Recognition of a Breznakia SRPBCC family protein by a nanobody

The most distinctive residue of this site is a tryptophan. On the target, an SRPBCC family protein from Breznakia, it begins a helical run of tryptophan, tyrosine and methionine, which a loop containing proline and phenylalanine joins to another helical stretch. The binder is a nanobody. Both chains are numbered sequentially, so its positions may differ from standard antibody numbering.

Target sequence: MAKVSIKQSVSCDIKDVWDVLLAVDKYPTWRSDVEKVEVVSDQVFIEYAKGGIATTFTVCVKDACTRWEFDIDNKMIQGHWVGLLKDKRSHTELEFTEDITPKKWYMKPFVKSFLMKTQKQFMADLVAYIK
Starting nanobody sequence: QVQLVESGGGSVQAGGSLRLSCVASGDTSSIFAMGWFRQAPGKEREGVAALFRGDGSTYYADSVKGRFTVSLDNAKNTVYLQMNSLKPEDTALYYCAAGVFFTDDLLRAELYDYWGQGTQVTVSA

The predicted pose of the binder on its target:
Amino acid sequence: MAKVSIKQSVSCDIKDVWDVLLAVDKYPTWRSDVEKVEVVSDQVFIEYAKGGIATTFTVCVKDACTRWEFDIDNKMIQGHWVGLLKDKRSHTELEFTEDITPKKWYMKPFVKSFLMKTQKQFMADLVAYIK
Amino acid sequence: QVQLVESGGGSVQAGGSLRLSCVASGDTSSIFAMGWFRQAPGKEREGVAALFRGDGSTYYADSVKGRFTVSLDNAKNTVYLQMNSLKPEDTALYYCAAGVFFTDDLLRAELYDYWGQGTQVTVSA
Repeated sequence: MAKVSIKQSVSCDIKDVWDVLLAVDKYPTWRSDVEKVEVVSDQVFIEYAKGGIATTFTVCVKDACTRWEFDIDNKMIQGHWVGLLKDKRSHTELEFTEDITPKKWYMKPFVKSFLMKTQKQFMADLVAYIK
Repeated sequence: QVQLVESGGGSVQAGGSLRLSCVASGDTSSIFAMGWFRQAPGKEREGVAALFRGDGSTYYADSVKGRFTVSLDNAKNTVYLQMNSLKPEDTALYYCAAGVFFTDDLLRAELYDYWGQGTQVTVSA
């Protein structure tokens, strides 16, 4: 298992950041690594990556403008993601934490680097979109 | 940061052989996949051969299967492309690439994070 946290301050209202995060069907319009999203239910959505891998996300916690959590599953990994938002009046503080466990033995030495890359890309895409 | 430096390109007659080398330097411990791509004038860049560093599994474009062999020397951080039975259609600029991604489609250029500057291969009729 590898675990990575990334923190970011954004000059954007917390409700606007929250709404962007929750609009999963819009992810292909601004996330560089997502080709398509299928909304299955209020608590389950599927991302199709460029490269064709489908990942299922199952929402566990949704506390408006404060906390969003989901489980992650695809043919290569399983994991969990926690998004924390805090209103600081002039800006919003974000703390995203993700852990993943590889399903294949040969992935073990590379899992942390993969996780750091994907979290950094997600945050960079988010910041570019909401500014 | 990862730097990739290709070498071994040149001119050869059809039926000949060349061996390309790509030395990786920097933070190479994160690199999961390494591969070779090529671009001929007026054509799109295409995947040629690639491998996983984890288990050494290899993948080839249909146009080069049985003629080209990709291999890795982890001790030297060097990936090789042995090109045999070369044809004029193999003439291209050959690029080494390295990536941090988890997919089984290793011949897609858009997945790779680091690129060399390329080495020219010219095959005469």

The tryptophan is Trp105. Around it lie Tyr106, Met107, Phe110, Val111 and Phe114, a largely greasy surface, with Lys117 adding positive charge. Strand residues Lys50, Ile53, Asn74 and Ile77 and the loop residues Gly51 and Met76 complete the site. Structures and changes in binding alike were judged by a structure prediction model; nothing was measured in the lab.

In the starting model, the nanobody's first loop placed Phe32 against the target's Tyr106 and Phe110, and its second loop placed Asp55 against Trp105 and Tyr106. The third loop did most of the work. Its Val100 lay on Phe114 and Lys117, Phe102 lay among Met107, Phe110, Val111 and Phe114, and Arg108 rested on Gly51. Asp104 and Asp113 formed salt bridges with the target's Lys75 and Lys117.

Trial 1. Two neighbors in the binder's third loop were changed together in the starting design: phenylalanine 101 to histidine and phenylalanine 102 to histidine. The double mutant was a poorer predicted binder, so the starting design remained the best design so far. Phe101 had made only slight contact with the target's Phe114, whereas Phe102 had lain against Met107, Phe110, Val111 and Phe114. The model gave no reliable placement for either histidine. Histidine is more polar than phenylalanine, which may suit this greasy surface less well, but the pair cannot show which mutation mattered.

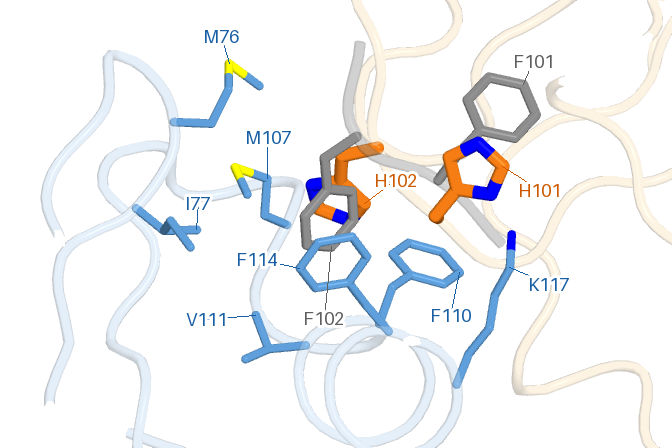
Phenylalanines 101 and 102 to histidine, laid onto the earlier pose, near the target's Met107, Phe110, Val111 and Phe114; old side chains are gray, new ones orange and target residues blue. Dashes in these pictures mark polar contacts in a single prediction; the text counts only contacts that most of the models share.

Trial 2. In the second loop, the mutation was glycine 54 to proline. Predicted binding was weaker than in the starting design, which was kept. Gly54 had only grazed the target's Tyr106 and Phe110, and the position of its replacement could not be modelled with confidence. Proline adds bulk and stiffens the backbone, a likely handicap where glycine had sat close to two aromatic residues.

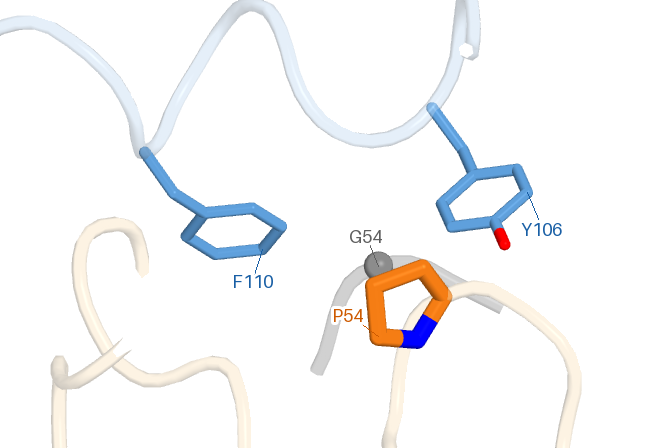
Glycine 54 to proline, beside the target's Tyr106 and Phe110.

Trial 3. The same position was changed again in the starting design, this time glycine 54 to glutamine. The mutant scored below the best design so far and was set aside. Glycine's light contact with the target's Tyr106 and Phe110 gave way to a side chain whose placement was uncertain. Glutamine does not restrict the backbone as proline does, but it too brings bulk, which may be what this spot tolerates poorly.

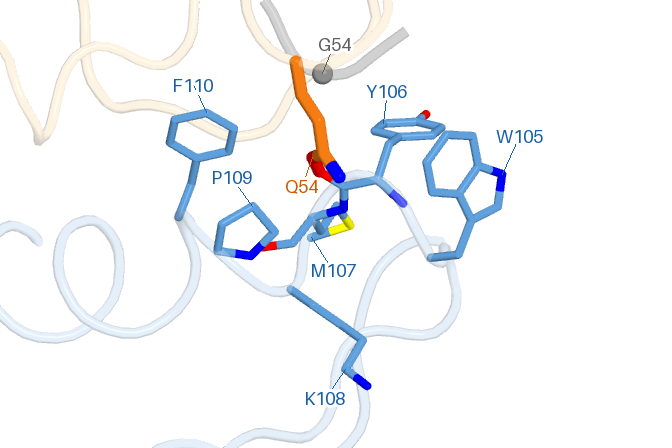
Glycine 54 to glutamine, near the target's Tyr106, Pro109 and Phe110.

Trial 4. In the first loop, the mutation was phenylalanine 32 to leucine. This made a poorer predicted binder, and the starting design stood. Phe32 had packed against the target's Tyr106 and Phe110; no dependable pose emerged for the leucine. Leucine is still greasy but has no aromatic ring, so it probably offered less to this pair of aromatic residues.

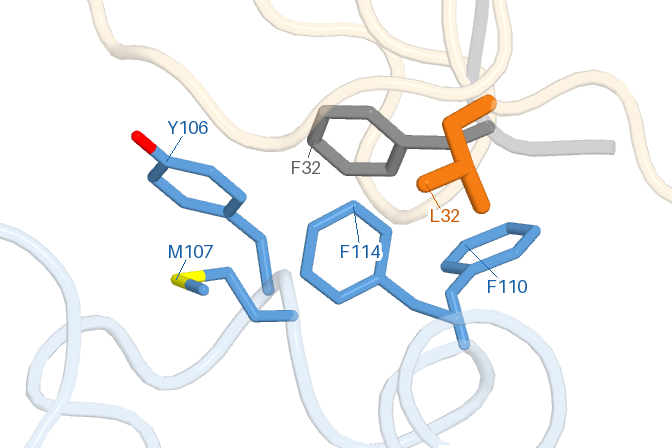
Phenylalanine 32 to leucine, near the target's Tyr106, Phe110 and Phe114.

Trial 5. Position 102 was now changed alone in the starting design, phenylalanine 102 to valine. Predicted binding was weaker, and the mutation was not carried forward. The original ring had touched the target's Met107, Phe110, Val111 and Phe114, while the valine could not be placed with confidence. Valine keeps the greasy character but is much shorter, so it may not have reached far enough to fill the same space.

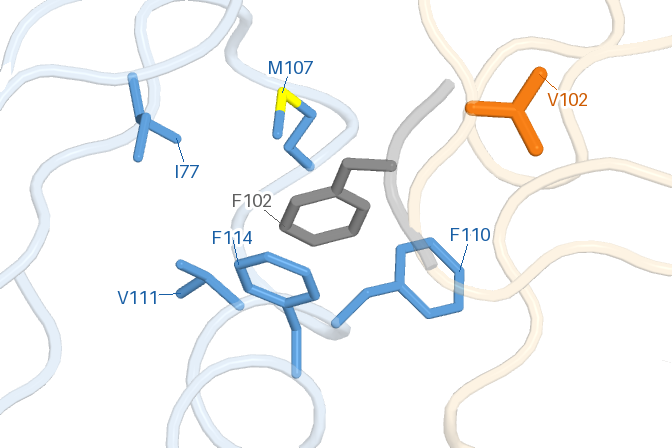
Phenylalanine 102 to valine, near the target's Met107, Phe110, Val111 and Phe114.

Trial 6. At the start of the third loop's contact region, the mutation was valine 100 to tyrosine. It scored above the starting design and became the best design so far. Tyr100 still lay on the target's Phe114 and Lys117, though the hydrogen bond from the binder's backbone here to Lys117 disappeared, as did the salt bridge between Asp113 and Lys117. Elsewhere, the binder's Ser30 came to rest on Ser113, Phe101 on Lys50 and Leu111 on Ile53. Tyrosine's larger aromatic ring probably covers Phe114 better than valine could.

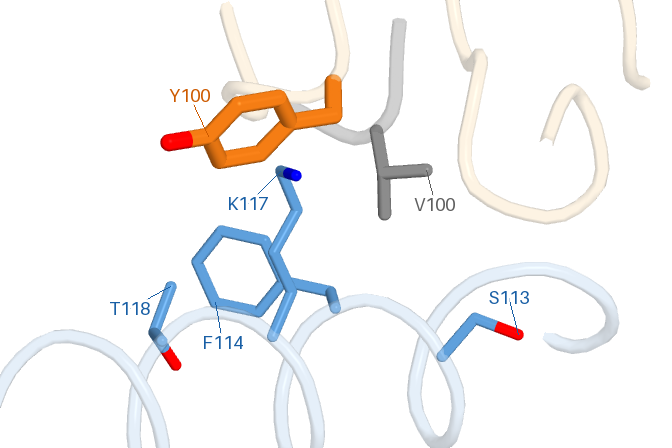
Valine 100 to tyrosine, against the target's Phe114 and Lys117.

Trial 7. With Tyr100 in place, the mutation was tyrosine 112 to isoleucine, near the end of the third loop. The result was a far poorer predicted binder, and the Tyr100 design was retained. Tyr112 had made only slight contact with the target's Lys50, and the isoleucine had no trustworthy pose. So faint a contact does not explain so large a loss; the cause may lie within the binder itself.

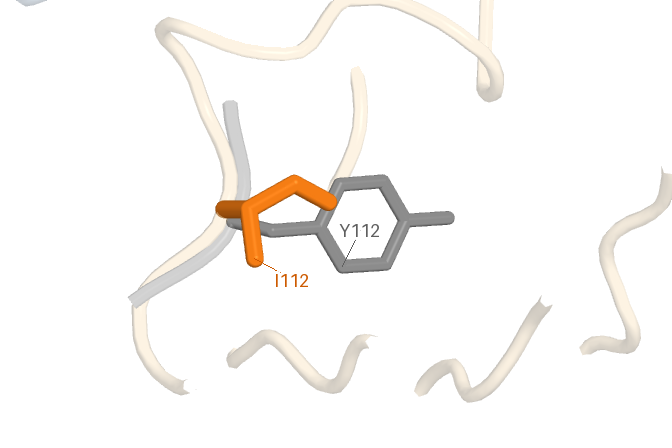
Tyrosine 112 to isoleucine, laid onto the earlier pose, with no target residue close enough to be drawn.

Trial 8. Two mutations were made together in the Tyr100 design: phenylalanine 52 to tryptophan in the second loop and leucine 111 to asparagine in the third. Predicted binding was much weaker, and neither was kept. Phe52 had lain on the target's Tyr106, and Leu111 on Gly51 and Ile53; neither replacement could be located reliably. Asparagine is polar and so probably a poor partner for Ile53, but the tryptophan may have contributed just as much to the loss.

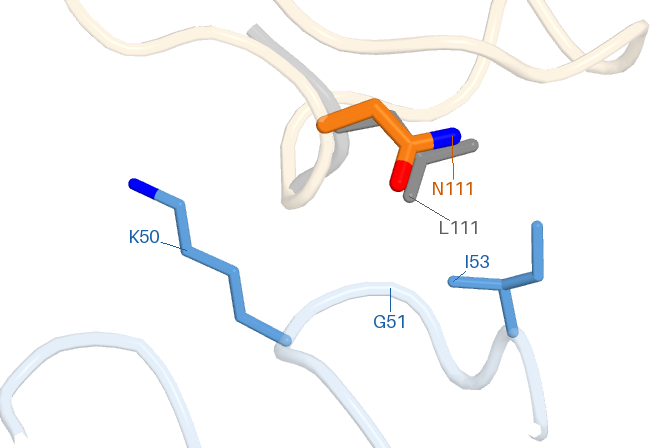
Leucine 111 to asparagine, near the target's Lys50, Gly51 and Ile53.

Trial 9. Another pair was tried in the Tyr100 design: serine 30 to phenylalanine in the first loop and aspartate 55 to glycine in the second. Together they scored far above it, and both were carried forward. Phe30 kept Ser30's contact with the target's Ser113 and added Lys117, whereas Gly55 only brushed Trp105 and Tyr106, where Asp55 had packed. The binder's Phe32 moved from Tyr106 to Phe114, and Thr103 reached Ile53, while Phe101 let go of Lys50 and Phe102 of Phe110. The larger greasy surface of Phe30 may have helped, but the gain belongs to the pair.

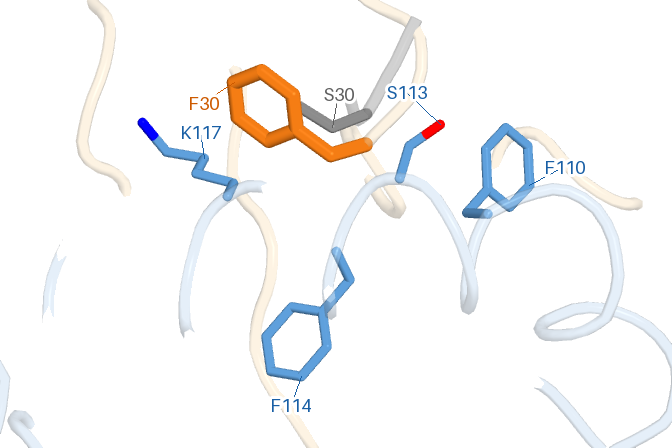
Serine 30 to phenylalanine, near the target's Ser113, Phe114 and Lys117.

Trial 10. In this new best design, the mutation was tyrosine 100 to isoleucine. It was a far poorer predicted binder and went no further. Tyr100 had lain on the target's Phe114 and Lys117; Ile100 kept only Lys117, although the binder's Leu111 gained contact with Gly51. Losing the aromatic ring, and with it the hold on Phe114, is a plausible reason.

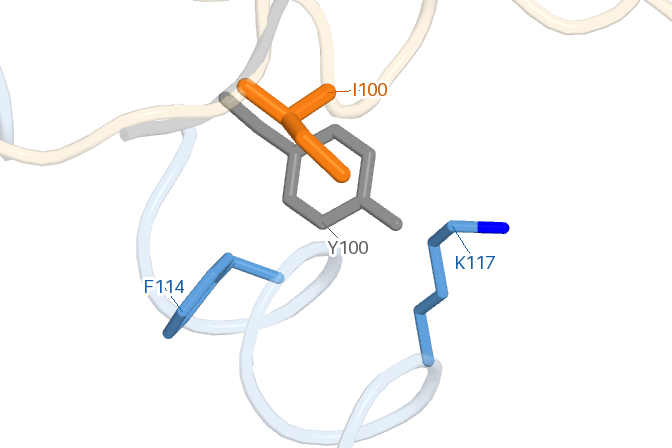
Tyrosine 100 to isoleucine, beside the target's Phe114 and Lys117.

Trial 11. Next in the same parent came serine 29 to threonine, in the first loop. Predicted binding fell sharply, leaving the best design so far unchanged. Ser29 had formed a hydrogen bond with the target's Ser113, whereas Thr29 made only a glancing contact there. Threonine also carries a hydroxyl group, so its extra methyl group may have disturbed the fit.

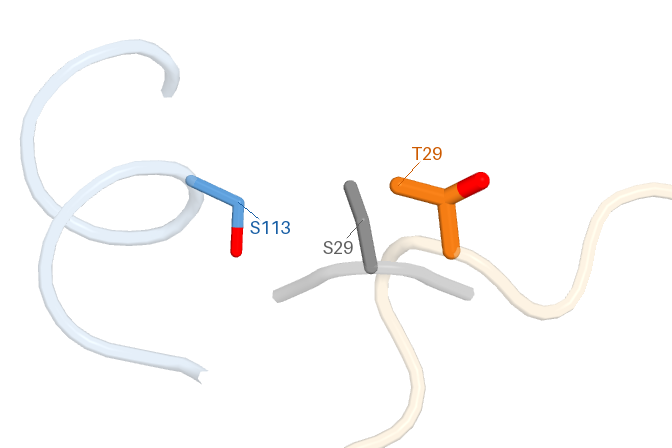
Serine 29 to threonine, facing the target's Ser113.

Trial 12. The third loop was changed again, phenylalanine 101 to tyrosine. The mutant scored below its parent, which was kept. Tyr101 settled on the target's Ile53, where Phe101 had touched Ile53, Met76 and Met107 only lightly. The binder's Phe32 swapped Phe114 for Tyr106, and Phe102 gained Phe110 and Val111, but Ser29 lost its hydrogen bond to Ser113 and Thr103 its contact with Ile53. With gains and losses so mixed, the contacts do not settle why the prediction worsened.

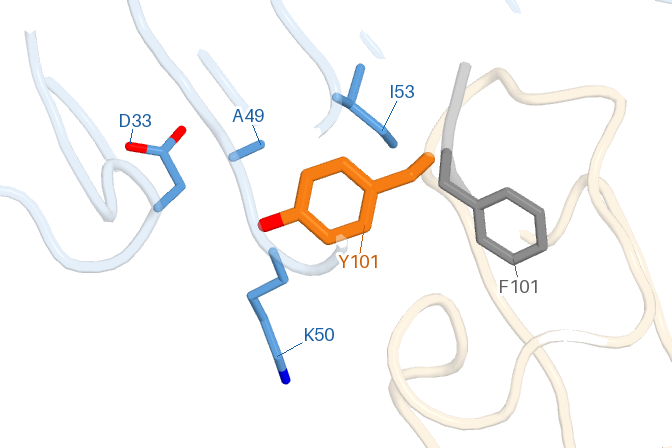
Tyrosine in place of phenylalanine 101, near the target's Lys50 and Ile53.

Trial 13. Position 100 was revisited with tyrosine 100 to tryptophan. This was a poorer predicted binder than the best design so far, so Tyr100 stayed. Trp100 kept the target's Phe114 but exchanged Lys117 for Phe110. Meanwhile the binder's Phe32 shifted from Phe114 to Tyr106, and Ser29 lost its hydrogen bond to Ser113. An aromatic ring was still present, so tryptophan's greater size may have upset the neighboring contacts.

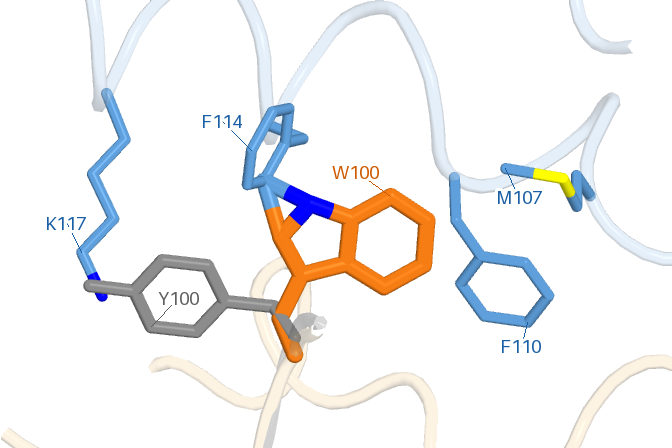
Tyrosine 100 to tryptophan, near the target's Phe110, Phe114 and Lys117.

Trial 14. In the second loop, the mutation was glycine 55 to valine. Predicted binding was much weaker, and Gly55 was retained. Yet Val55 packed against the target's Trp105 and Tyr106, which glycine had only skimmed, and the binder's Leu111 gained Gly51. The contacts therefore do not explain the loss; one possibility is that the loop needs glycine's flexibility here.

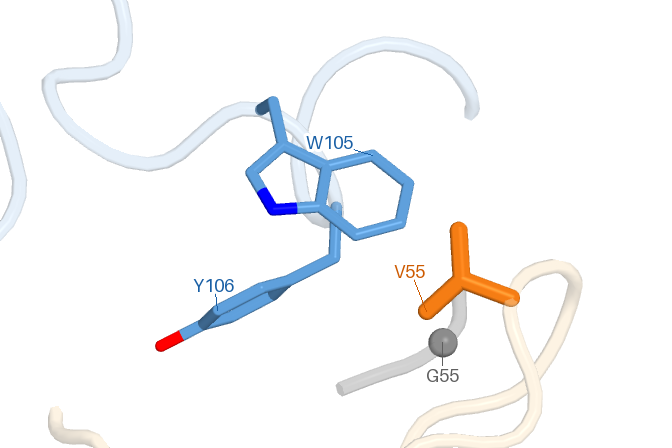
Glycine 55 to valine, beside the target's Trp105 and Tyr106.

Trial 15. Position 102 came up once more, now as phenylalanine 102 to leucine in the design carrying Phe30, Gly55 and Tyr100. The mutant was a better predicted binder and became the best design so far. Leu102 stayed on the target's Met76, Ile77 and Phe114, giving up Met107 and gaining Asn74, while the binder's Phe30 added contact with Phe114. Leucine is greasy, slimmer than phenylalanine and longer than valine, which may let it fit here while still reaching the surface.

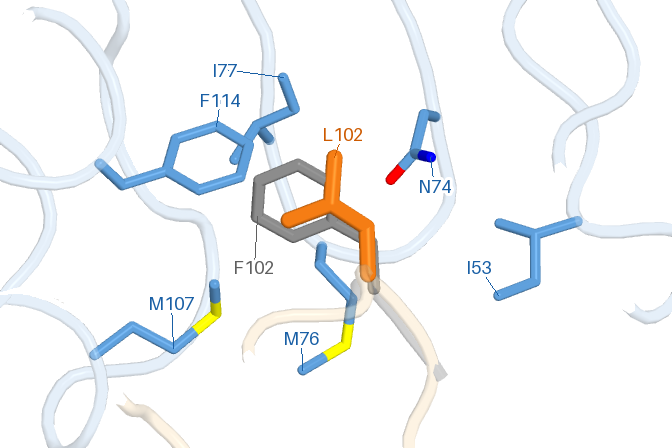
Phenylalanine 102 to leucine, among the target's Asn74, Met76, Ile77 and Phe114.

Trial 16. Two mutations were combined in the Leu102 design: phenylalanine 52 to histidine and tyrosine 100 to valine, the latter restoring the starting residue. The pair scored far below its parent, and neither was kept. His52 gained a hydrogen bond to the target's Tyr106 while still packing on it, but lost Met76. Val100 merely touched Phe114 and no longer met Lys117. Ser29's hydrogen bond to Ser113 vanished too, as did the contacts of Phe30 with Phe114 and Leu102 with Asn74. The smaller valine probably covered Phe114 less well, though the share of each mutation is unknown.

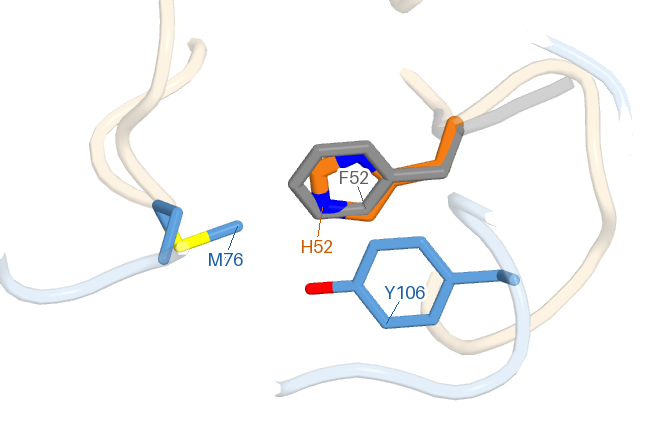
Phenylalanine 52 to histidine, near the target's Met76 and Tyr106.

Trial 17. Phenylalanine 32 to leucine was repeated, now in the Leu102 design. Predicted binding was again weaker, and Phe32 remained. It had been lying on the target's Met107, Phe110 and Phe114; Leu32 held only Phe110, and the binder's Phe30 lost Phe114 as well. As before, the missing aromatic ring is the likeliest reason.

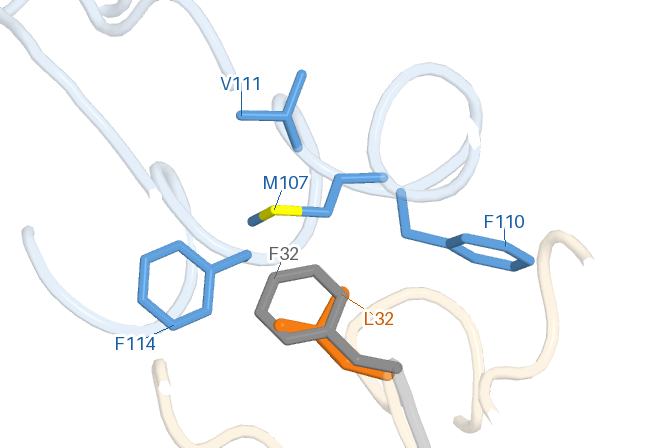
Phenylalanine 32 to leucine in the later design, near the target's Met107, Phe110 and Phe114.

The best design overall was therefore the one from Trial 15, which carries Phe30, Gly55, Tyr100 and Leu102. It is a far better predicted binder than the starting nanobody, and its interface was modelled with confidence.

Final nanobody sequence: QVQLVESGGGSVQAGGSLRLSCVASGDTSFIFAMGWFRQAPGKEREGVAALFRGGGSTYYADSVKGRFTVSLDNAKNTVYLQMNSLKPEDTALYYCAAGYFLTDDLLRAELYDYWGQGTQVTVSA

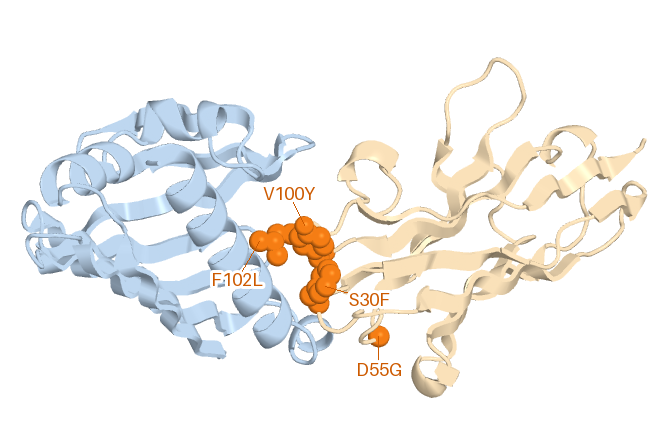
The whole final complex, with the target in pale blue, the binder in pale orange and the side chains that differ from the start as orange spheres.

What this target appears to want is a mostly greasy, partly aromatic surface centered on its Phe114. The predictions favor phenylalanine at binder position 32, where leucine fell short in two different designs, and tyrosine at 100, where it can lie on both Phe114 and Lys117. Isoleucine and tryptophan were each poorer there, and valine was poorer both in the starting design and when restored alongside another change. At position 102 they favor a greasy side chain of middling length. Leucine improved on phenylalanine in the later design, while valine did worse than phenylalanine in the starting one.

Around this core, serine at 29 is favored for its hydrogen bond to the target's Ser113, and even threonine was costly. Glycine is favored at 54, where both bulkier replacements weakened predicted binding, and at 55 over valine. Phenylalanine at 30 and glycine at 55 arrived together, so their separate worth is unproven. Phenylalanine at 52, against Met76 and Tyr106, and leucine at 111, against Ile53, look worth keeping, but they were changed only in pairs. Tyrosine at 112 also seems important, for reasons the contacts do not reveal.

At the edges, charge and polarity have a place: in the final model the binder's Asp113 forms a salt bridge with Lys50, and the side chain of Arg108 forms a hydrogen bond to the backbone of Gly51. The predictions advise against shortening or removing the rings at positions 32 and 100, adding bulk to the glycines of the second loop, and judging a mutation by added contact alone, since valine at 55 touched more of the target and still fared far worse.